The starting design, a 75-residue minibinder, sat with its third strand paired along a strand of the iron-sulfur cluster insertion protein ErpA. All structures and binding effects described here came from computation, not from measurement.

Target sequence: MMAETLTLTESAAKRVAWIAQKQAKPAILRLSVEGGGCSGFQYKFDLAESADGDDSVSETDGVKLVVDPISLDLVSGSVVDFVESLGGAAFKVENPQAAAGCGCGSSFGI

Starting binder: SRRNRANADRVARVAREWLREGGTVRLEVEVKGGRVRFYAIPYRERDDKWVIFQFAFASEAEAEAFRAMVEARLQ

Binder Trp50, Ile52 and Gln54 made backbone hydrogen bonds with target Phe45, Tyr43 and Phe41, respectively, and laid their side chains on a largely aromatic surface. The binder's first helix met the target loop at Cys38 and Ser39, while charged residues on its first two strands faced target Lys92 and Glu94.

## Candidate 1: E62F

Glu62, in the binder's second helix, rested against target Ser106 and hydrogen-bonded to the Ser107 backbone. With phenylalanine there, predicted affinity was lower, and the starting design remained the parent. The ring lay against target Gly105, Ser106 and Phe108, but apparently could not compensate for losing that hydrogen bond and the salt bridges of binder Asp48 and Lys49.

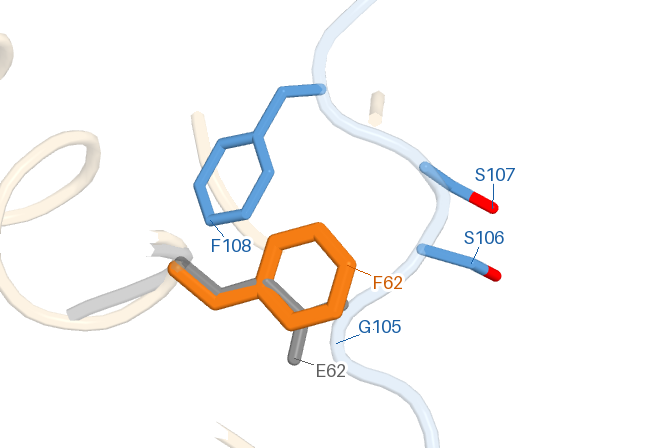
E62F beside target Gly105 to Phe108, with the old side chain gray, the new one orange and target residues blue. Each close-up shows one of several predicted models, with close polar atoms joined by dashes; the text goes by what most predictions agree on, which may be fewer bonds.

## Candidate 2: R37N

On the binder's second strand, Arg37 formed a salt bridge with target Glu94 and a hydrogen bond to the Asn95 backbone. Asparagine was predicted to be advantageous, and this candidate became the parent. Asn37 only grazed target Ala98, while binder Lys32 took over from Arg35 and Arg37 in pairing with Glu94. Thinning a cluster of positive charges may have helped.

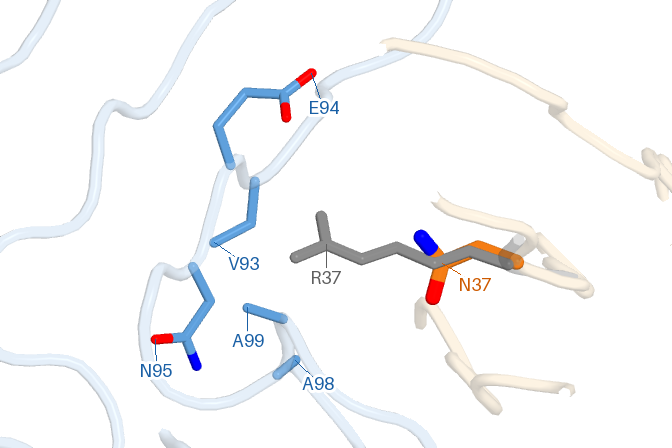
R37N with target Glu94, Asn95 and Ala98.

## Candidate 3: S1W

Ser1, at the binder's amino terminus, had no lasting contact with the target. Tryptophan lowered predicted affinity and was not kept. It merely brushed target Phe108, Gly109 and Ile110, probably leaving a large hydrophobic ring mostly exposed.

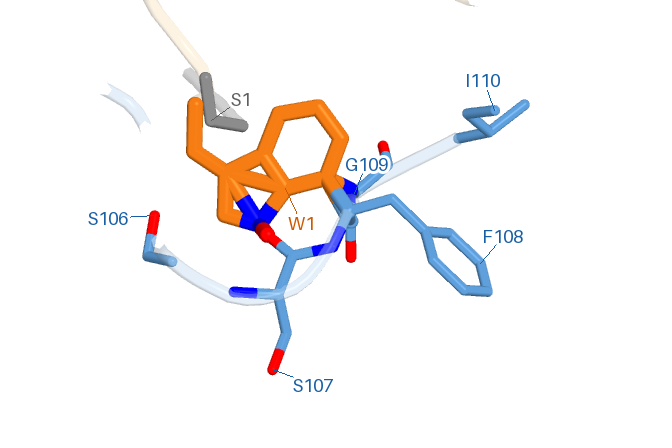
S1W near target Phe108, Gly109 and Ile110.

## Candidate 4: K32R

Lys32, on the parent's first strand, held a salt bridge to target Glu94. Predicted affinity was higher with arginine, and the change was carried forward. Arg32 scarcely reached Glu94, so the local contacts did not explain the gain, though a hydrogen bond from binder Arg26 to the target Gly87 backbone appeared and may have contributed.

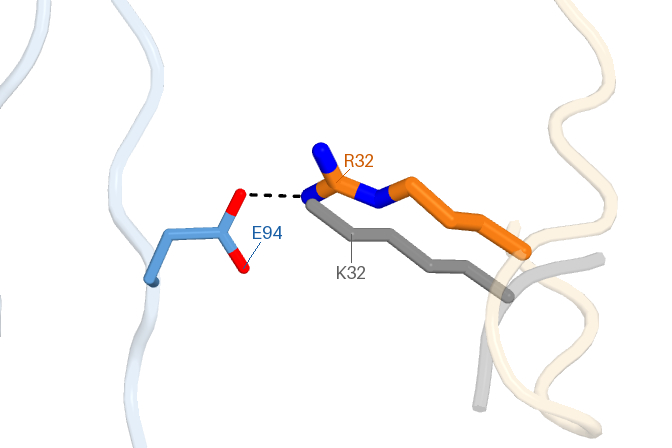
K32R beside target Glu94.

## Candidate 5: I52V

In the middle of the binder's pairing strand, Ile52 nestled against target Tyr43, Phe45 and Phe91. Valine was predicted to be tolerated, with no clear gain, so the parent stood. It preserved the backbone pairing but no longer reached Phe91, suggesting that a smaller beta-branched residue could do most of the job.

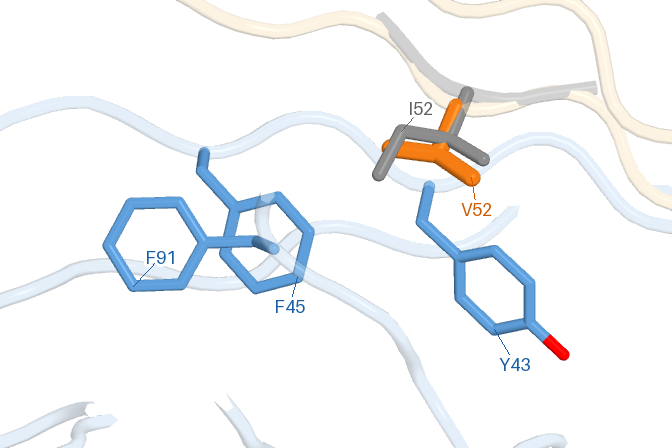
I52V among target Tyr43, Phe45 and Phe91.

## Candidate 6: Y43H

The binder's own Tyr43, on its second strand, lightly touched target Arg15. Histidine was predicted to be damaging, and tyrosine stayed. His43 made no stable target contact, and binder Arg26 lost its hold on target Gly87, so the tyrosine may have helped position the surrounding sheet.

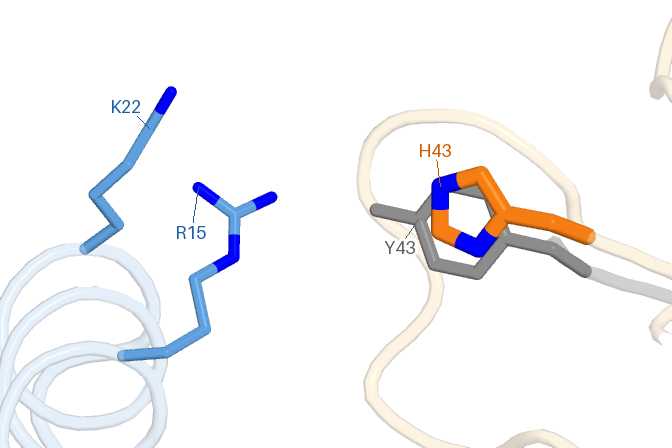
Binder Y43H near target Arg15 and Lys22.

## Candidate 7: E30H

Glu30, on the parent's first strand, formed a salt bridge with target Lys92. Predicted affinity fell sharply with histidine, and the change was dropped. His30 hardly met the lysine. A mostly neutral ring was presumably a poor substitute for a carboxylate facing a positive charge.

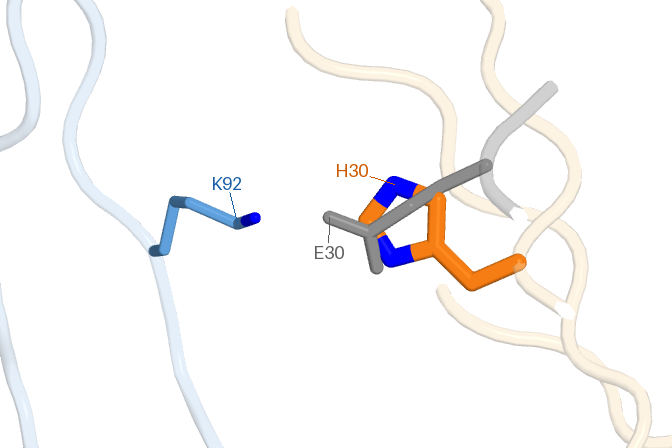
E30H opposite target Lys92.

## Candidate 8: D48Q

At the start of the binder's third strand, Asp48 touched target Ile19, formed a salt bridge with Lys22 and hydrogen-bonded to Gln23. The glutamine candidate had lower predicted affinity than the parent. Gln48 kept the Ile19 contact and found a hydrogen bond to target Arg15, but gave up Lys22 and Gln23. This target helix seemed to prefer a negatively charged partner.

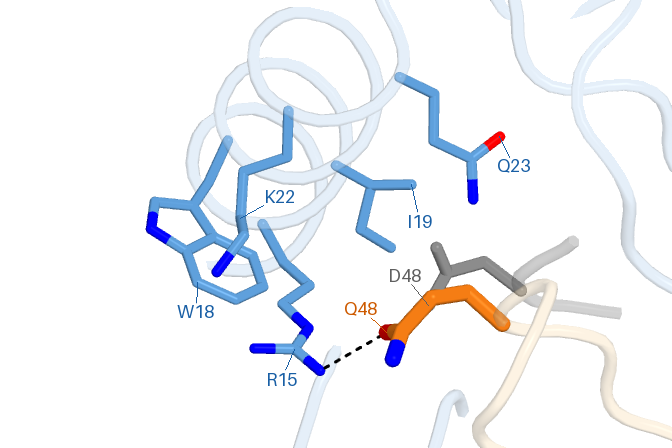
D48Q with target Arg15, Ile19, Lys22 and Gln23.

## Candidate 9: Q54W

Binder Gln54 paired with the backbone of target Phe41 and both touched and hydrogen-bonded to target Tyr43. Tryptophan was predicted to be severely damaging and was discarded. The complex could not be modelled reliably, so crowding by the bulky indole remained only a guess at the cause.

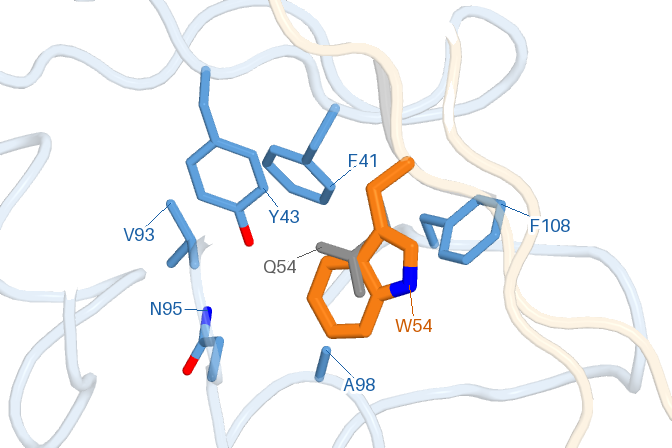
Q54W with target Phe41, Tyr43 and Val93.

## Candidate 10: E62D

In the current parent, Glu62 only skimmed target Gly105 and Ser106. Shortening it to aspartate gave much lower predicted affinity, and glutamate stayed. Asp62 still grazed Ser106, while binder Arg26 left target Gly87 and Gly88 for Ser85. Charge alone was evidently not enough, although the faint local contacts did not account for so large a loss.

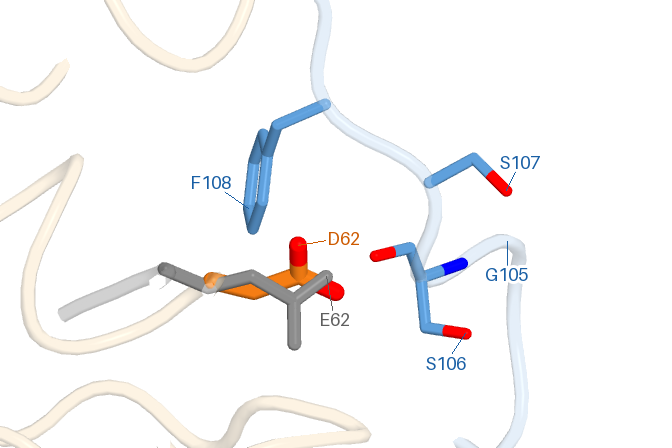
E62D beside target Gly105 to Phe108.

## Candidate 11: Y43W

Binder Tyr43, with its glancing contact to target Arg15, was next changed to tryptophan. Predicted affinity was lower, leaving the parent in place. The indole brushed target Arg15, Ile19 and Phe91, and binder Arg26 and Asp48 no longer rested on target Gly87 and Ile19, respectively. Histidine had brought those losses too, suggesting that tyrosine fitted better than a smaller or larger ring.

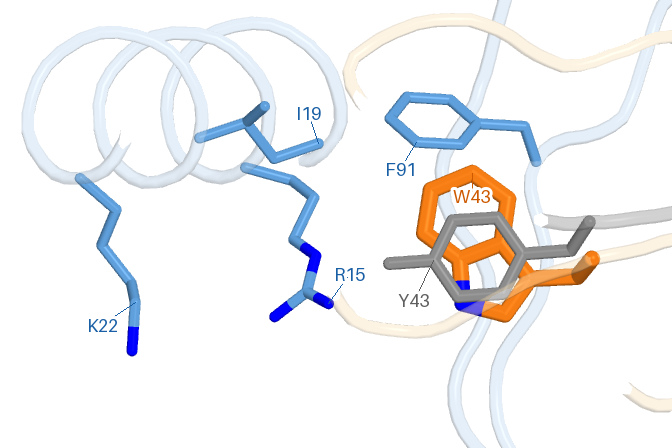
Binder Y43W near target Arg15, Ile19 and Phe91.

## Candidate 12: E28M

Glu28, on the binder's first strand, had paired with target Lys92 at the start but had no persistent target contact in this parent. Methionine was predicted to be strongly damaging and was not retained. It found no partner either, and binder Trp50 lost contact with target Phe82. The contacts explained little, though removing negative charge near Lys92 may have mattered.

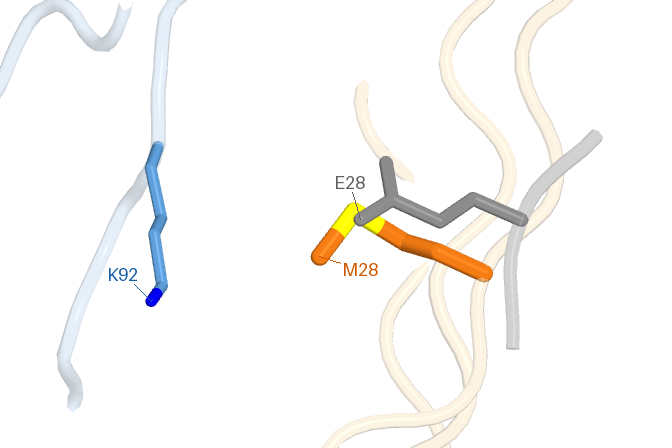
E28M near target Lys92.

## Candidate 13: Y39E

From the binder's second strand, Tyr39 just reached target Lys92. With glutamate, predicted affinity dropped far below the parent's. Glu39 did form a salt bridge with Lys92, but binder Asp48 shifted from target Ile19 and Lys22 toward Lys25. Because binder Glu30 already paired with Lys92, another carboxylate perhaps added too little to repay the loss of a good strand-forming aromatic residue.

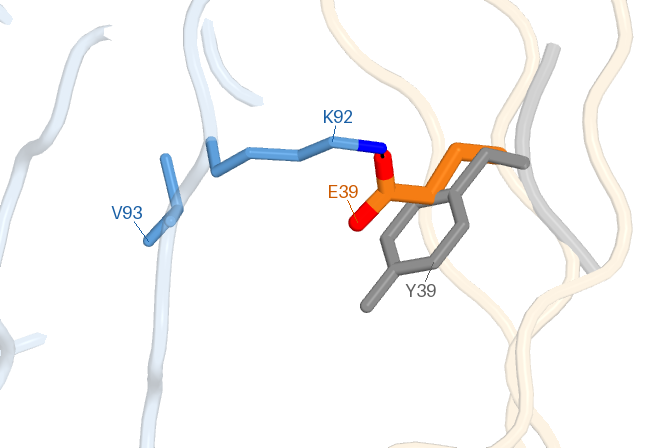
Y39E with target Lys92 and Val93.

## Candidate 14: Q54F

Phenylalanine replaced binder Gln54, the hydrogen-bonding partner of target Tyr43. The change was predicted to be highly damaging, and glutamine remained. Phe54 kept the backbone pairing and leaned on target Phe41 and Ala98, but lost contact with Tyr43. Together with the tryptophan result, this suggested that the site suited a slender polar side chain better than an aromatic one.

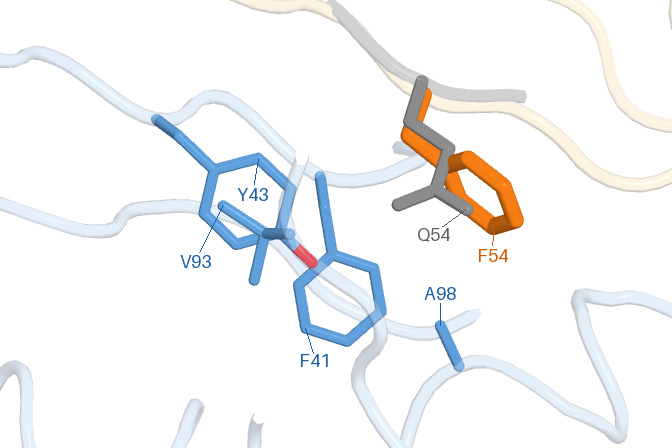
Q54F among target Phe41, Tyr43 and Ala98.

## Candidate 15: N7V

Asn7, in the binder's first helix, hydrogen-bonded to the backbone of target Cys38. Valine made predicted affinity much lower and was set aside. It had no regular target contact, and binder Arg10 moved from the target Ser39 backbone to Gln42. Valine's side chain cannot form hydrogen bonds, which probably loosened the helix's grip on this loop.

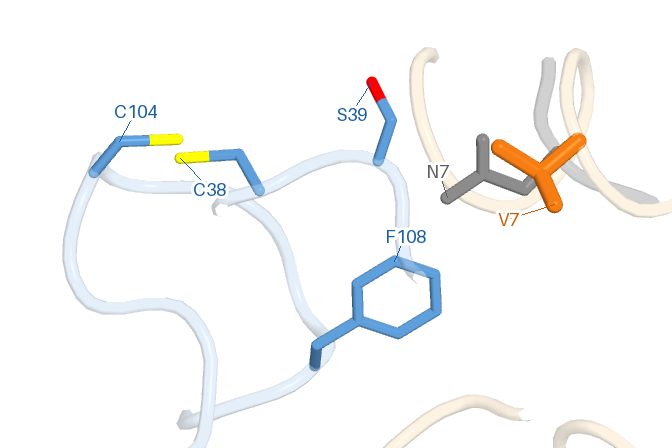
N7V beside target Cys38 and Ser39.

## Candidate 16: P42L

Pro42 lay in the binder's second strand, without sustained target contact. Leucine was predicted to be advantageous, and this candidate became the parent. Leu42 did not engage the target either, but binder Arg26 and Trp50 both gained contact with target Ala89, while Trp50 left Ile19. Proline lacks a backbone amide hydrogen and fits strands poorly, so replacing it may have let the sheet settle.

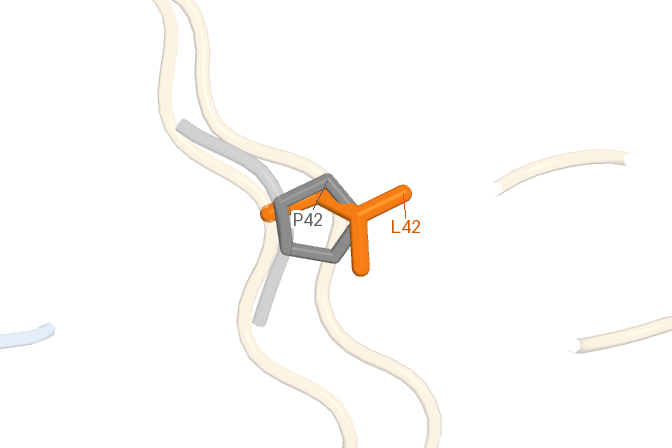
P42L in the binder, with no target residue close enough to be drawn.

## Candidate 17: R32L

Binder Arg32 now sat near the like charge of target Lys92. Leucine left predicted affinity about the same, and the parent was retained. Leu32 had no consistent target contact, suggesting that in this parent the arginine neither contributed nor cost much.

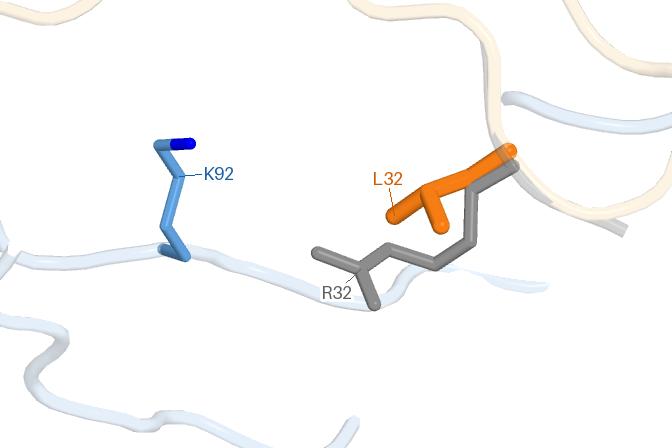
R32L near target Lys92.

## The resulting design and the target's preferences

The best design was candidate 16, which combined R37N, K32R and P42L. Its predicted affinity was far higher than the starting design's, and its interface was modelled with confidence.

Final binder: SRRNRANADRVARVAREWLREGGTVRLEVEVRGGRVNFYAILYRERDDKWVIFQFAFASEAEAEAFRAMVEARLQ

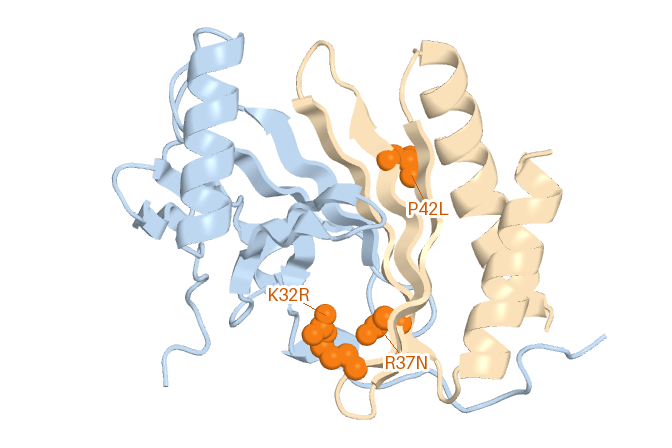
The whole final complex, with the target pale blue, the binder pale orange and the side chains changed by R37N, K32R and P42L as orange spheres.

The predictions favored a binder strand paired with target Phe41 to Phe45. On that strand, the best design had a large aromatic at position 50, which was never varied, a beta-branched hydrophobic residue at 52 and a polar glutamine at 54. Around it, the predictions favored a hydrogen-bonding side chain at binder position 7 for the target Cys38 backbone, and carboxylates at binder positions 30 and 48 for target Lys92 and Lys22.

The predicted gains came from residues with little direct contact, including asparagine at binder position 37 and leucine in place of the strand proline at 42. The predictions argued against aromatics at binder positions 1, 54 and 62, and against the tested replacements of binder Glu28, Tyr39, Tyr43 and Glu62, however little these touched the target. A new salt bridge or hydrophobic contact was not enough by itself to raise predicted affinity.